The binder covers a mostly helical patch on a transposase IS200-like domain-containing protein. A proline, two valines and an alanine form a nonpolar strip along one helix, with histidine, lysine and glutamate farther along and a tryptophan and a phenylalanine alongside.

Target sequence: MNSQTSKVYLFIHVITCVKNKEPLLTKPVRTVLFAHIKKHATENGINVLSVNGTDDHMHIVVQMMPTQNLAQIMKSIRTDSSAWINDGNFIKSHFEWEEGFAALSVSPSGIKQVLDYLEKQEEHHKTKTLESELEVFQKIQI

Starting binder, a minibinder of 63 residues: GRKGEMAEIIAEALKALKEFLEELEEVDEDEDDDEEERKERKEELIRDIIEFLEILEKLLRRA

Backbone model:
Amino acid sequence: MNSQTSKVYLFIHVITCVKNKEPLLTKPVRTVLFAHIKKHATENGINVLSVNGTDDHMHIVVQMMPTQNLAQIMKSIRTDSSAWINDGNFIKSHFEWEEGFAALSVSPSGIKQVLDYLEKQEEHHKTKTLESELEVFQKIQI
Amino acid sequence: GRKGEMAEIIAEALKALKEFLEELEEVDEDEDDDEEERKERKEELIRDIIEFLEILEKLLRRA
Repeated sequence: MNSQTSKVYLFIHVITCVKNKEPLLTKPVRTVLFAHIKKHATENGINVLSVNGTDDHMHIVVQMMPTQNLAQIMKSIRTDSSAWINDGNFIKSHFEWEEGFAALSVSPSGIKQVLDYLEKQEEHHKTKTLESELEVFQKIQI
Repeated sequence: GRKGEMAEIIAEALKALKEFLEELEEVDEDEDDDEEERKERKEELIRDIIEFLEILEKLLRRA
């Protein structure tokens, strides 16, 4: 049964880390990687609202349909992106994501703030409310 | 498809490269930084620019 008769607003903020937190996602690498992830997601019916990150981890915000499975979404993105990086030889060493990911729901009233924070992460990482959410993510063992 | 994905990825890489070049031009205008900080920033920007060029070459060879 699809969800055409329901109004569902499910926003999930996911963090996934490079294996062993190695700082392999240089700015050039993550620029092309995130463009690829967005394209892959669209082609697979995954509504990614934002992709951003640092050298050692990635933030993804997805809006989920009630018929979707978060684990399957993340498996699709992580499996495809690691294969894409390795097949393209964009990184000298073998690239892997760390096992597991951290995910936190985002309220509809909070989604714009989260998206704005991720867009300007380098300049706005000190926003107190979002910093507190990120600290919780960083303490989650994945 | 594949041409569309490649073009979008290349466009993003070119946009970022342009931004890095603009930032490089601005490094010498920041009088608040000392000379060693400016040198370190320049070196980092140049490394990123070179890596972007290498990535672009790899993308174009796959197209």

Every structure here is computed rather than measured, as is every effect, which reflects how a prediction model rates the interface.

The binder's first helix lays I9 across target V32, A35 and H36, while its second brings F52, I55 and L59 to the region between target P28 and F90. Each variant applies several swaps to the incumbent, the best binder so far, and is compared with it.

The first variant, I9Y, E51N and K58Q, is expected to be a much weaker binder. Tyrosine reaches target K39 and W84 and hydrogen-bonds to H36, but gives up V32, and binder E5 loses its own bond to H36. On the second helix, the shorter N51 and Q58 lose hydrogen bonds to target T26 and the N89 backbone, respectively. The new contacts apparently cannot repay these losses.

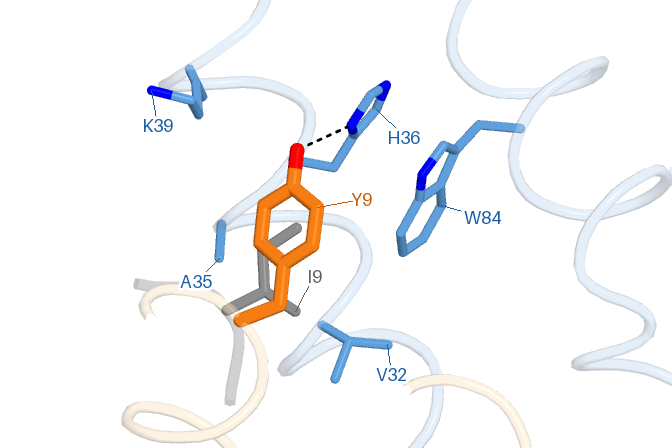
I9Y beside target V32, A35, H36, K39 and W84, with the old side chain gray, the new one orange and the target's residues blue. The close-ups each come from a single predicted structure, whose polar contacts are dashed; the text counts only contacts that most of the models share.

Combining E5R, D48N, E51T and R62S is predicted to impair binding. Arginine turns a like-charge encounter with target E43 into a salt bridge, although it drops the glutamate's contacts with H36 and K39. Binder N48 still rests on target P28, but T51 no longer bonds to T26, and S62 leaves the interface. A sensible charge pairing does not guarantee a better variant.

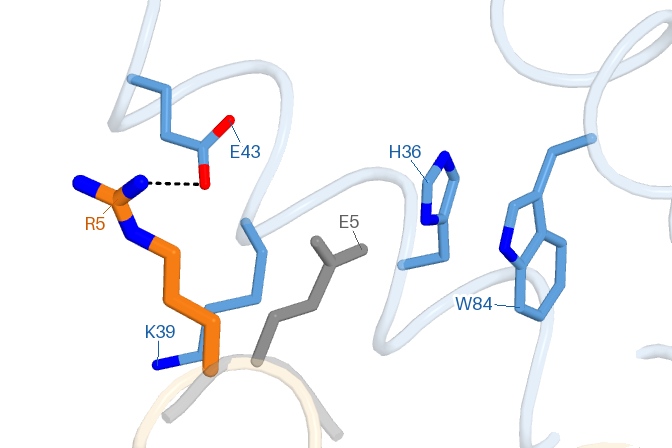
E5R with target H36, K39, E43 and W84.

With E5W, I9F, E12V and D48E, the modelled interface deteriorates. Tryptophan retains target K39 without the hydrogen bond to H36, and phenylalanine, like tyrosine before it, misses V32. Binder V12 and E48 only graze the target. Larger rings seem to buy no better fit here.

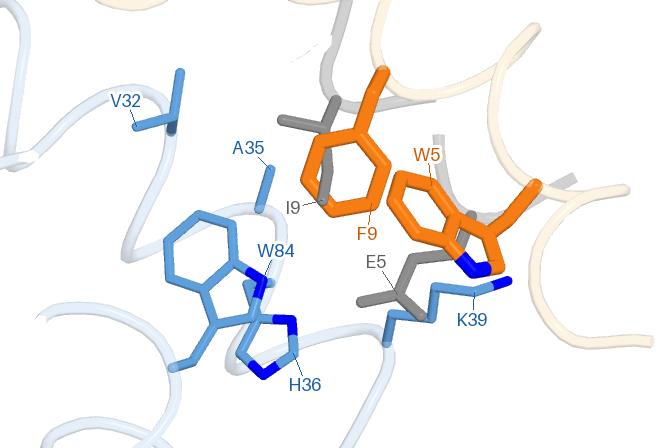
I9F and E5W with target V32, A35, H36, K39 and W84.

The variant carrying E5R, E12A and E51Q scores level with the incumbent and is set aside. This time binder R5 lies against target H36 and K39 while pairing with E43. Glutamine, as long as the glutamate it replaces, preserves the hydrogen bond to target T26. Binder A12 loosens its hold on target A35 and I9 gains W84, so gains and losses may cancel.

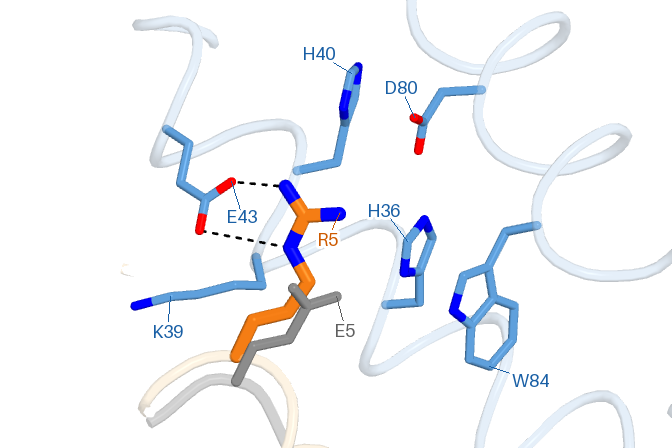
E5R amid target H36, K39, H40, E43, D80 and W84.

Together, E8S, A16G and F20M are predicted to boost binding, and this variant becomes the incumbent. Serine forfeits a salt bridge with target K39, glycine loses a faint touch on T31, and methionine takes over the phenylalanine's place against K27. These contacts do not explain the gain, though they suggest that the salt bridge is dispensable.

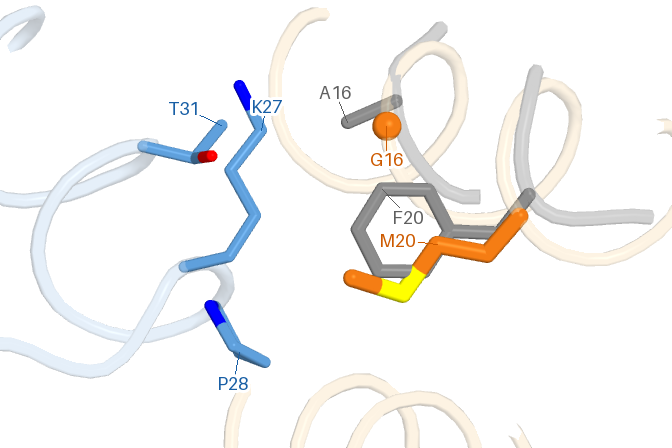
F20M and A16G near target K27, P28 and T31.

Adding G1S, E5R, S8A and E51Q yields what is expected to be a stronger binder, and all four swaps carry forward. Binder R5 again runs along target H36 and K39 to pair with E43, and Q51 keeps the bond to T26. Binder S1 and A8 brush target E43 and K39, respectively. Relief of charge repulsion is a plausible contributor, but E5R and E51Q earlier appeared together without a net gain, so the accompanying swaps probably matter.

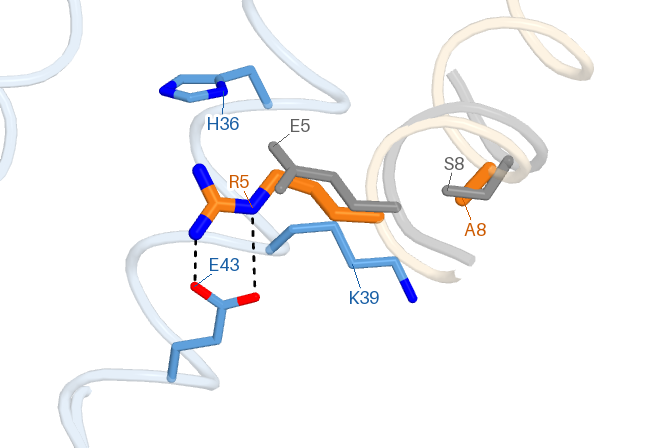
E5R and S8A with target H36, K39 and E43.

The set S1H, A13S, F52Y and L59A scores far below the incumbent. Histidine settles against target E43, and tyrosine keeps the phenylalanine's contacts while adding a hydrogen bond to T31. However, alanine cannot reach target W84 and F90 as the leucine did, S13 makes only a glancing contact, and binder I9 slips off target A35. Lost nonpolar packing is a likely cost, though no swap is tested alone.

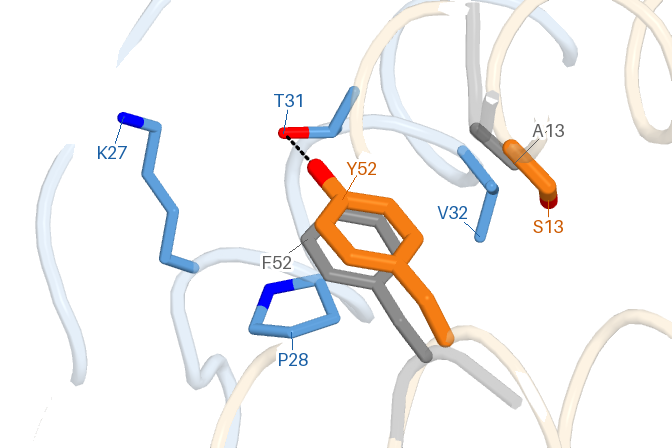
F52Y and A13S beside target K27, P28, T31 and V32.

Introducing F52E, I55Q and L59F is predicted to diminish binding sharply. No reliable pose emerges, so the new contacts are unknown. In the incumbent, F52 and I55 between them cover target P28, V29, T31, V32 and F90. Placing charged and polar groups on so nonpolar a surface would plausibly be costly, and a ring at binder position 59 does not rescue the variant.

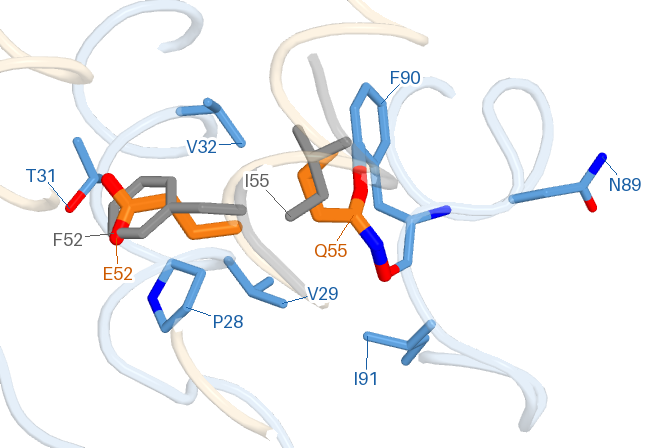
I55Q and F52E with target P28, V29, T31, V32, N89, F90 and I91.

With E12A, M20A and R62Q, the modelled interface improves, giving a new incumbent. All three side chains shrink: A12 merely skims target T31 and A35, A20 releases K27, and Q62 lightly meets G88 and F90. Binder F52 now picks up target K27, while L59 loses W84. The contacts offer no clear cause, but these outlying positions appear not to need long side chains.

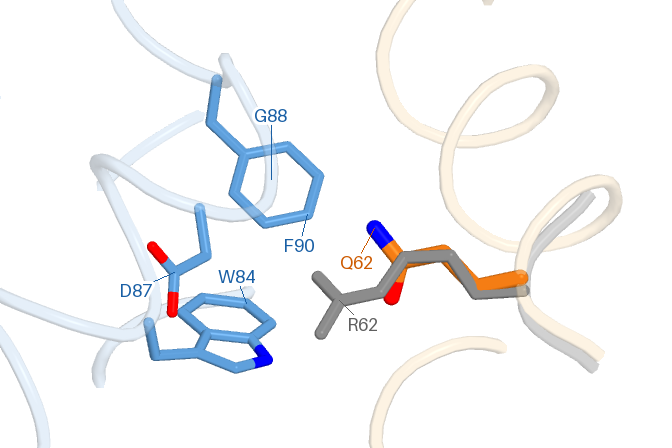
R62Q near target W84, D87, G88 and F90.

The swaps I9V, V27A and K58L leave predicted binding about the same, and the incumbent stays. Valine, branched like isoleucine but a carbon smaller, keeps target V32, A35, H36 and W84. Leucine holds target F90 but cannot hydrogen-bond to the N89 backbone, and binder F52 loses K27. Binder position 27 is outside the interface.

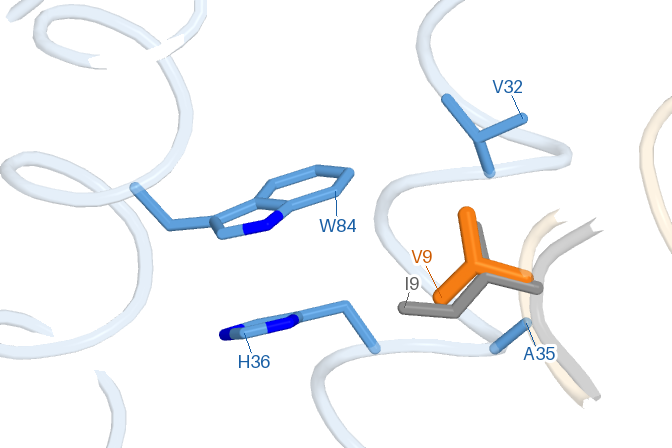
I9V against target V32, A35, H36 and W84.

Grouping I9V and K58L with L14K also scores on a par with the incumbent and is not kept. The contacts change as in the preceding variant, and binder position 14 has no lasting partner on the target as either leucine or lysine. The new charge is presumably tolerated because it stays clear of the interface.

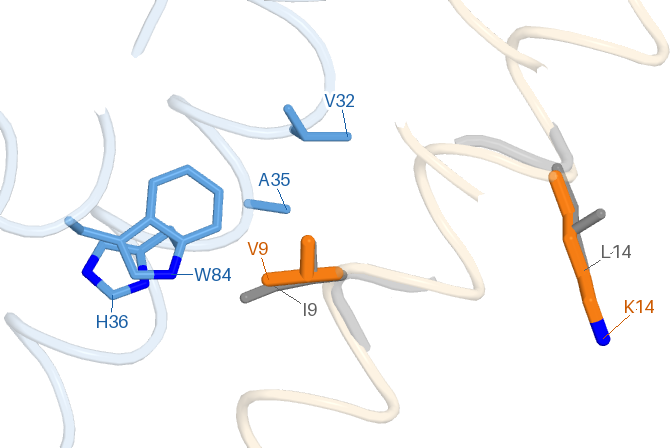
I9V and L14K, shown with target V32, A35, H36 and W84.

For I9V, A13G, L14K and E25A, the modelled interface neither improves nor deteriorates, so the incumbent remains. Valine again preserves the isoleucine's contacts, glycine only just reaches target V32, and binder positions 14 and 25 stay out of contact. A new backbone hydrogen bond between binder S1 and target E43 brings no evident benefit.

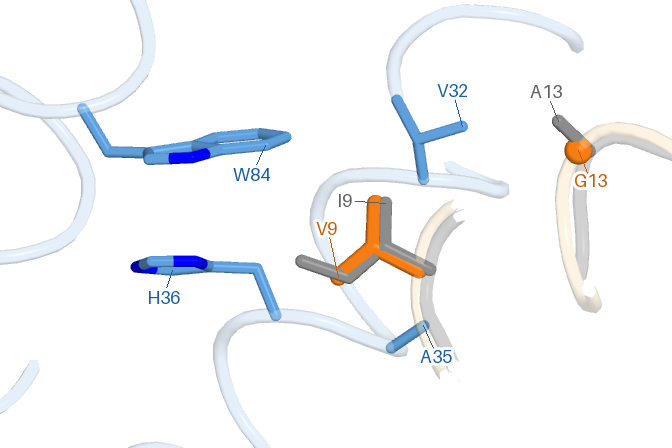
I9V and A13G with target V32, A35, H36 and W84.

A variant with V27A, E31D and K58L is expected to bind about as well as the incumbent, which it does not replace. Only binder position 58 meets the target, again keeping F90 and losing N89. The hydrogen bond there thus looks optional, at least when leucine supplies a nonpolar surface to the ring.

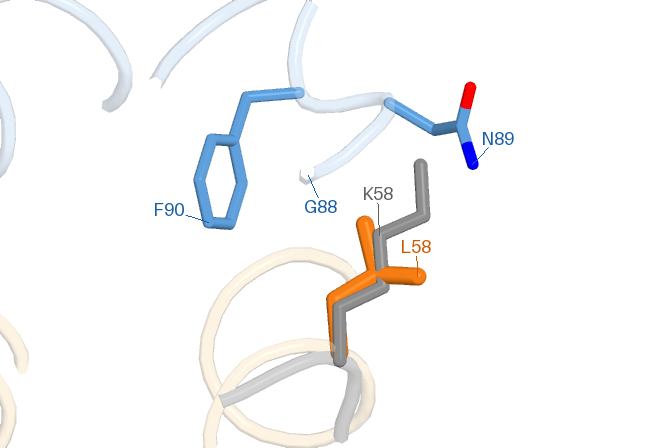
K58L beside target G88, N89 and F90.

Making S1R, D48L, F52W and K58Y is predicted to impair binding severely. Arginine finds no steady partner, but leucine adds target T26, tryptophan keeps K27, P28 and T31, and tyrosine lies on G88 and F90 in place of the N89 bond. Binder Q51 gains a hydrogen bond to the target F90 backbone, while L59 loses F90. The extra bulk may shift how the second helix sits.

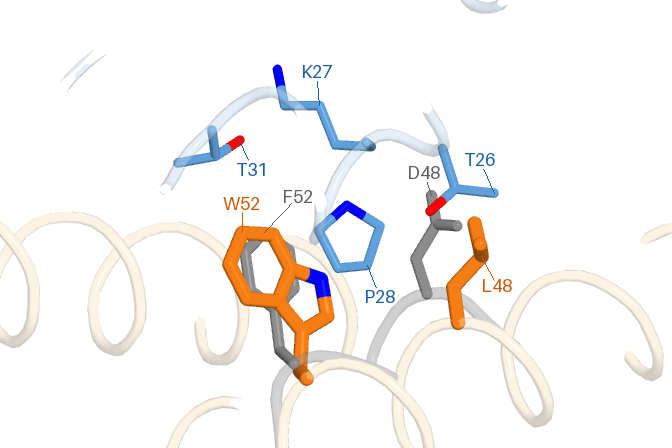
F52W and D48L with target T26, K27, P28 and T31.

The combination R5G, F52S and I55S is expected to make a far weaker binder. Glycine abandons the salt bridge with target E43, S52 scarcely reaches P28, and S55 retains only F90. Binder A8 also loses target K39, although L59 regains W84. Such small side chains leave much of the nonpolar strip uncovered, which probably contributes to the decline.

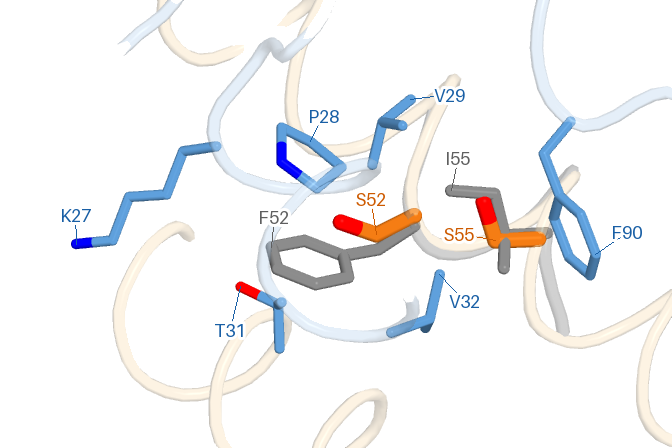
I55S and F52S facing target K27, P28, V29, T31, V32 and F90.

With A13Y, Q51K and L59V, the modelled interface deteriorates greatly. Tyrosine presses on target V32 and hydrogen-bonds to H36, lysine leaves T26 and P28 for G88 and F90, and valine falls short of F90. Binder A8, F52 and I55 lose target K39, K27 and V32, respectively. Such widespread change suggests a displaced binder, perhaps pushed by the ring at position 13.

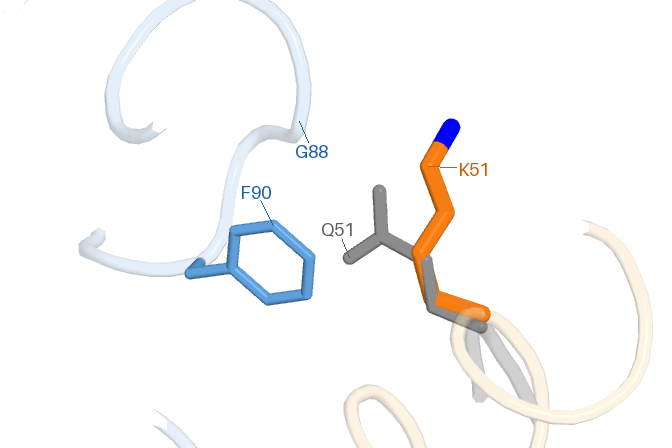
Q51K near target G88 and F90, with the old binder laid onto the new pose.

The best design overall is therefore the incumbent established by E12A, M20A and R62Q. It differs from the start by G1S, E5R, E8A, E12A, A16G, F20A, E51Q and R62Q, scores far above it, and has a confidently predicted interface.

Final binder: SRKGRMAAIIAAALKGLKEALEELEEVDEDEDDDEEERKERKEELIRDIIQFLEILEKLLRQA

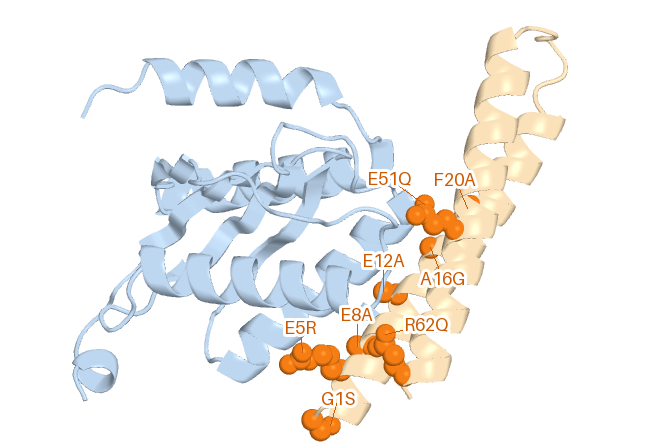
The whole final complex, with the target pale blue, the binder pale orange and the side chains that differ from the start as orange spheres.

The predictions favor a binder that covers this target's nonpolar strip with closely fitting side chains: isoleucine or valine at position 9 over target V32, A35, H36 and W84, phenylalanine at 52 over P28 and T31, isoleucine at 55 between P28, V29, V32 and F90, and leucine at 59 against F90. Around that core, they favor arginine at binder position 5 for target E43, aspartate at 48 beside P28, glutamine or glutamate at 51 to reach T26, and lysine or leucine at 58 along F90. Small residues suffice at binder positions 8, 12, 16 and 20.

Although no swap is isolated, the lower-scoring variants point to what to avoid in the binder: aromatic rings at 9 or 13, small or polar replacements at 52 and 55, a bulkier ring at 52, a shorter side chain at 59, and any residue at 51 that loses the hydrogen bond to target T26.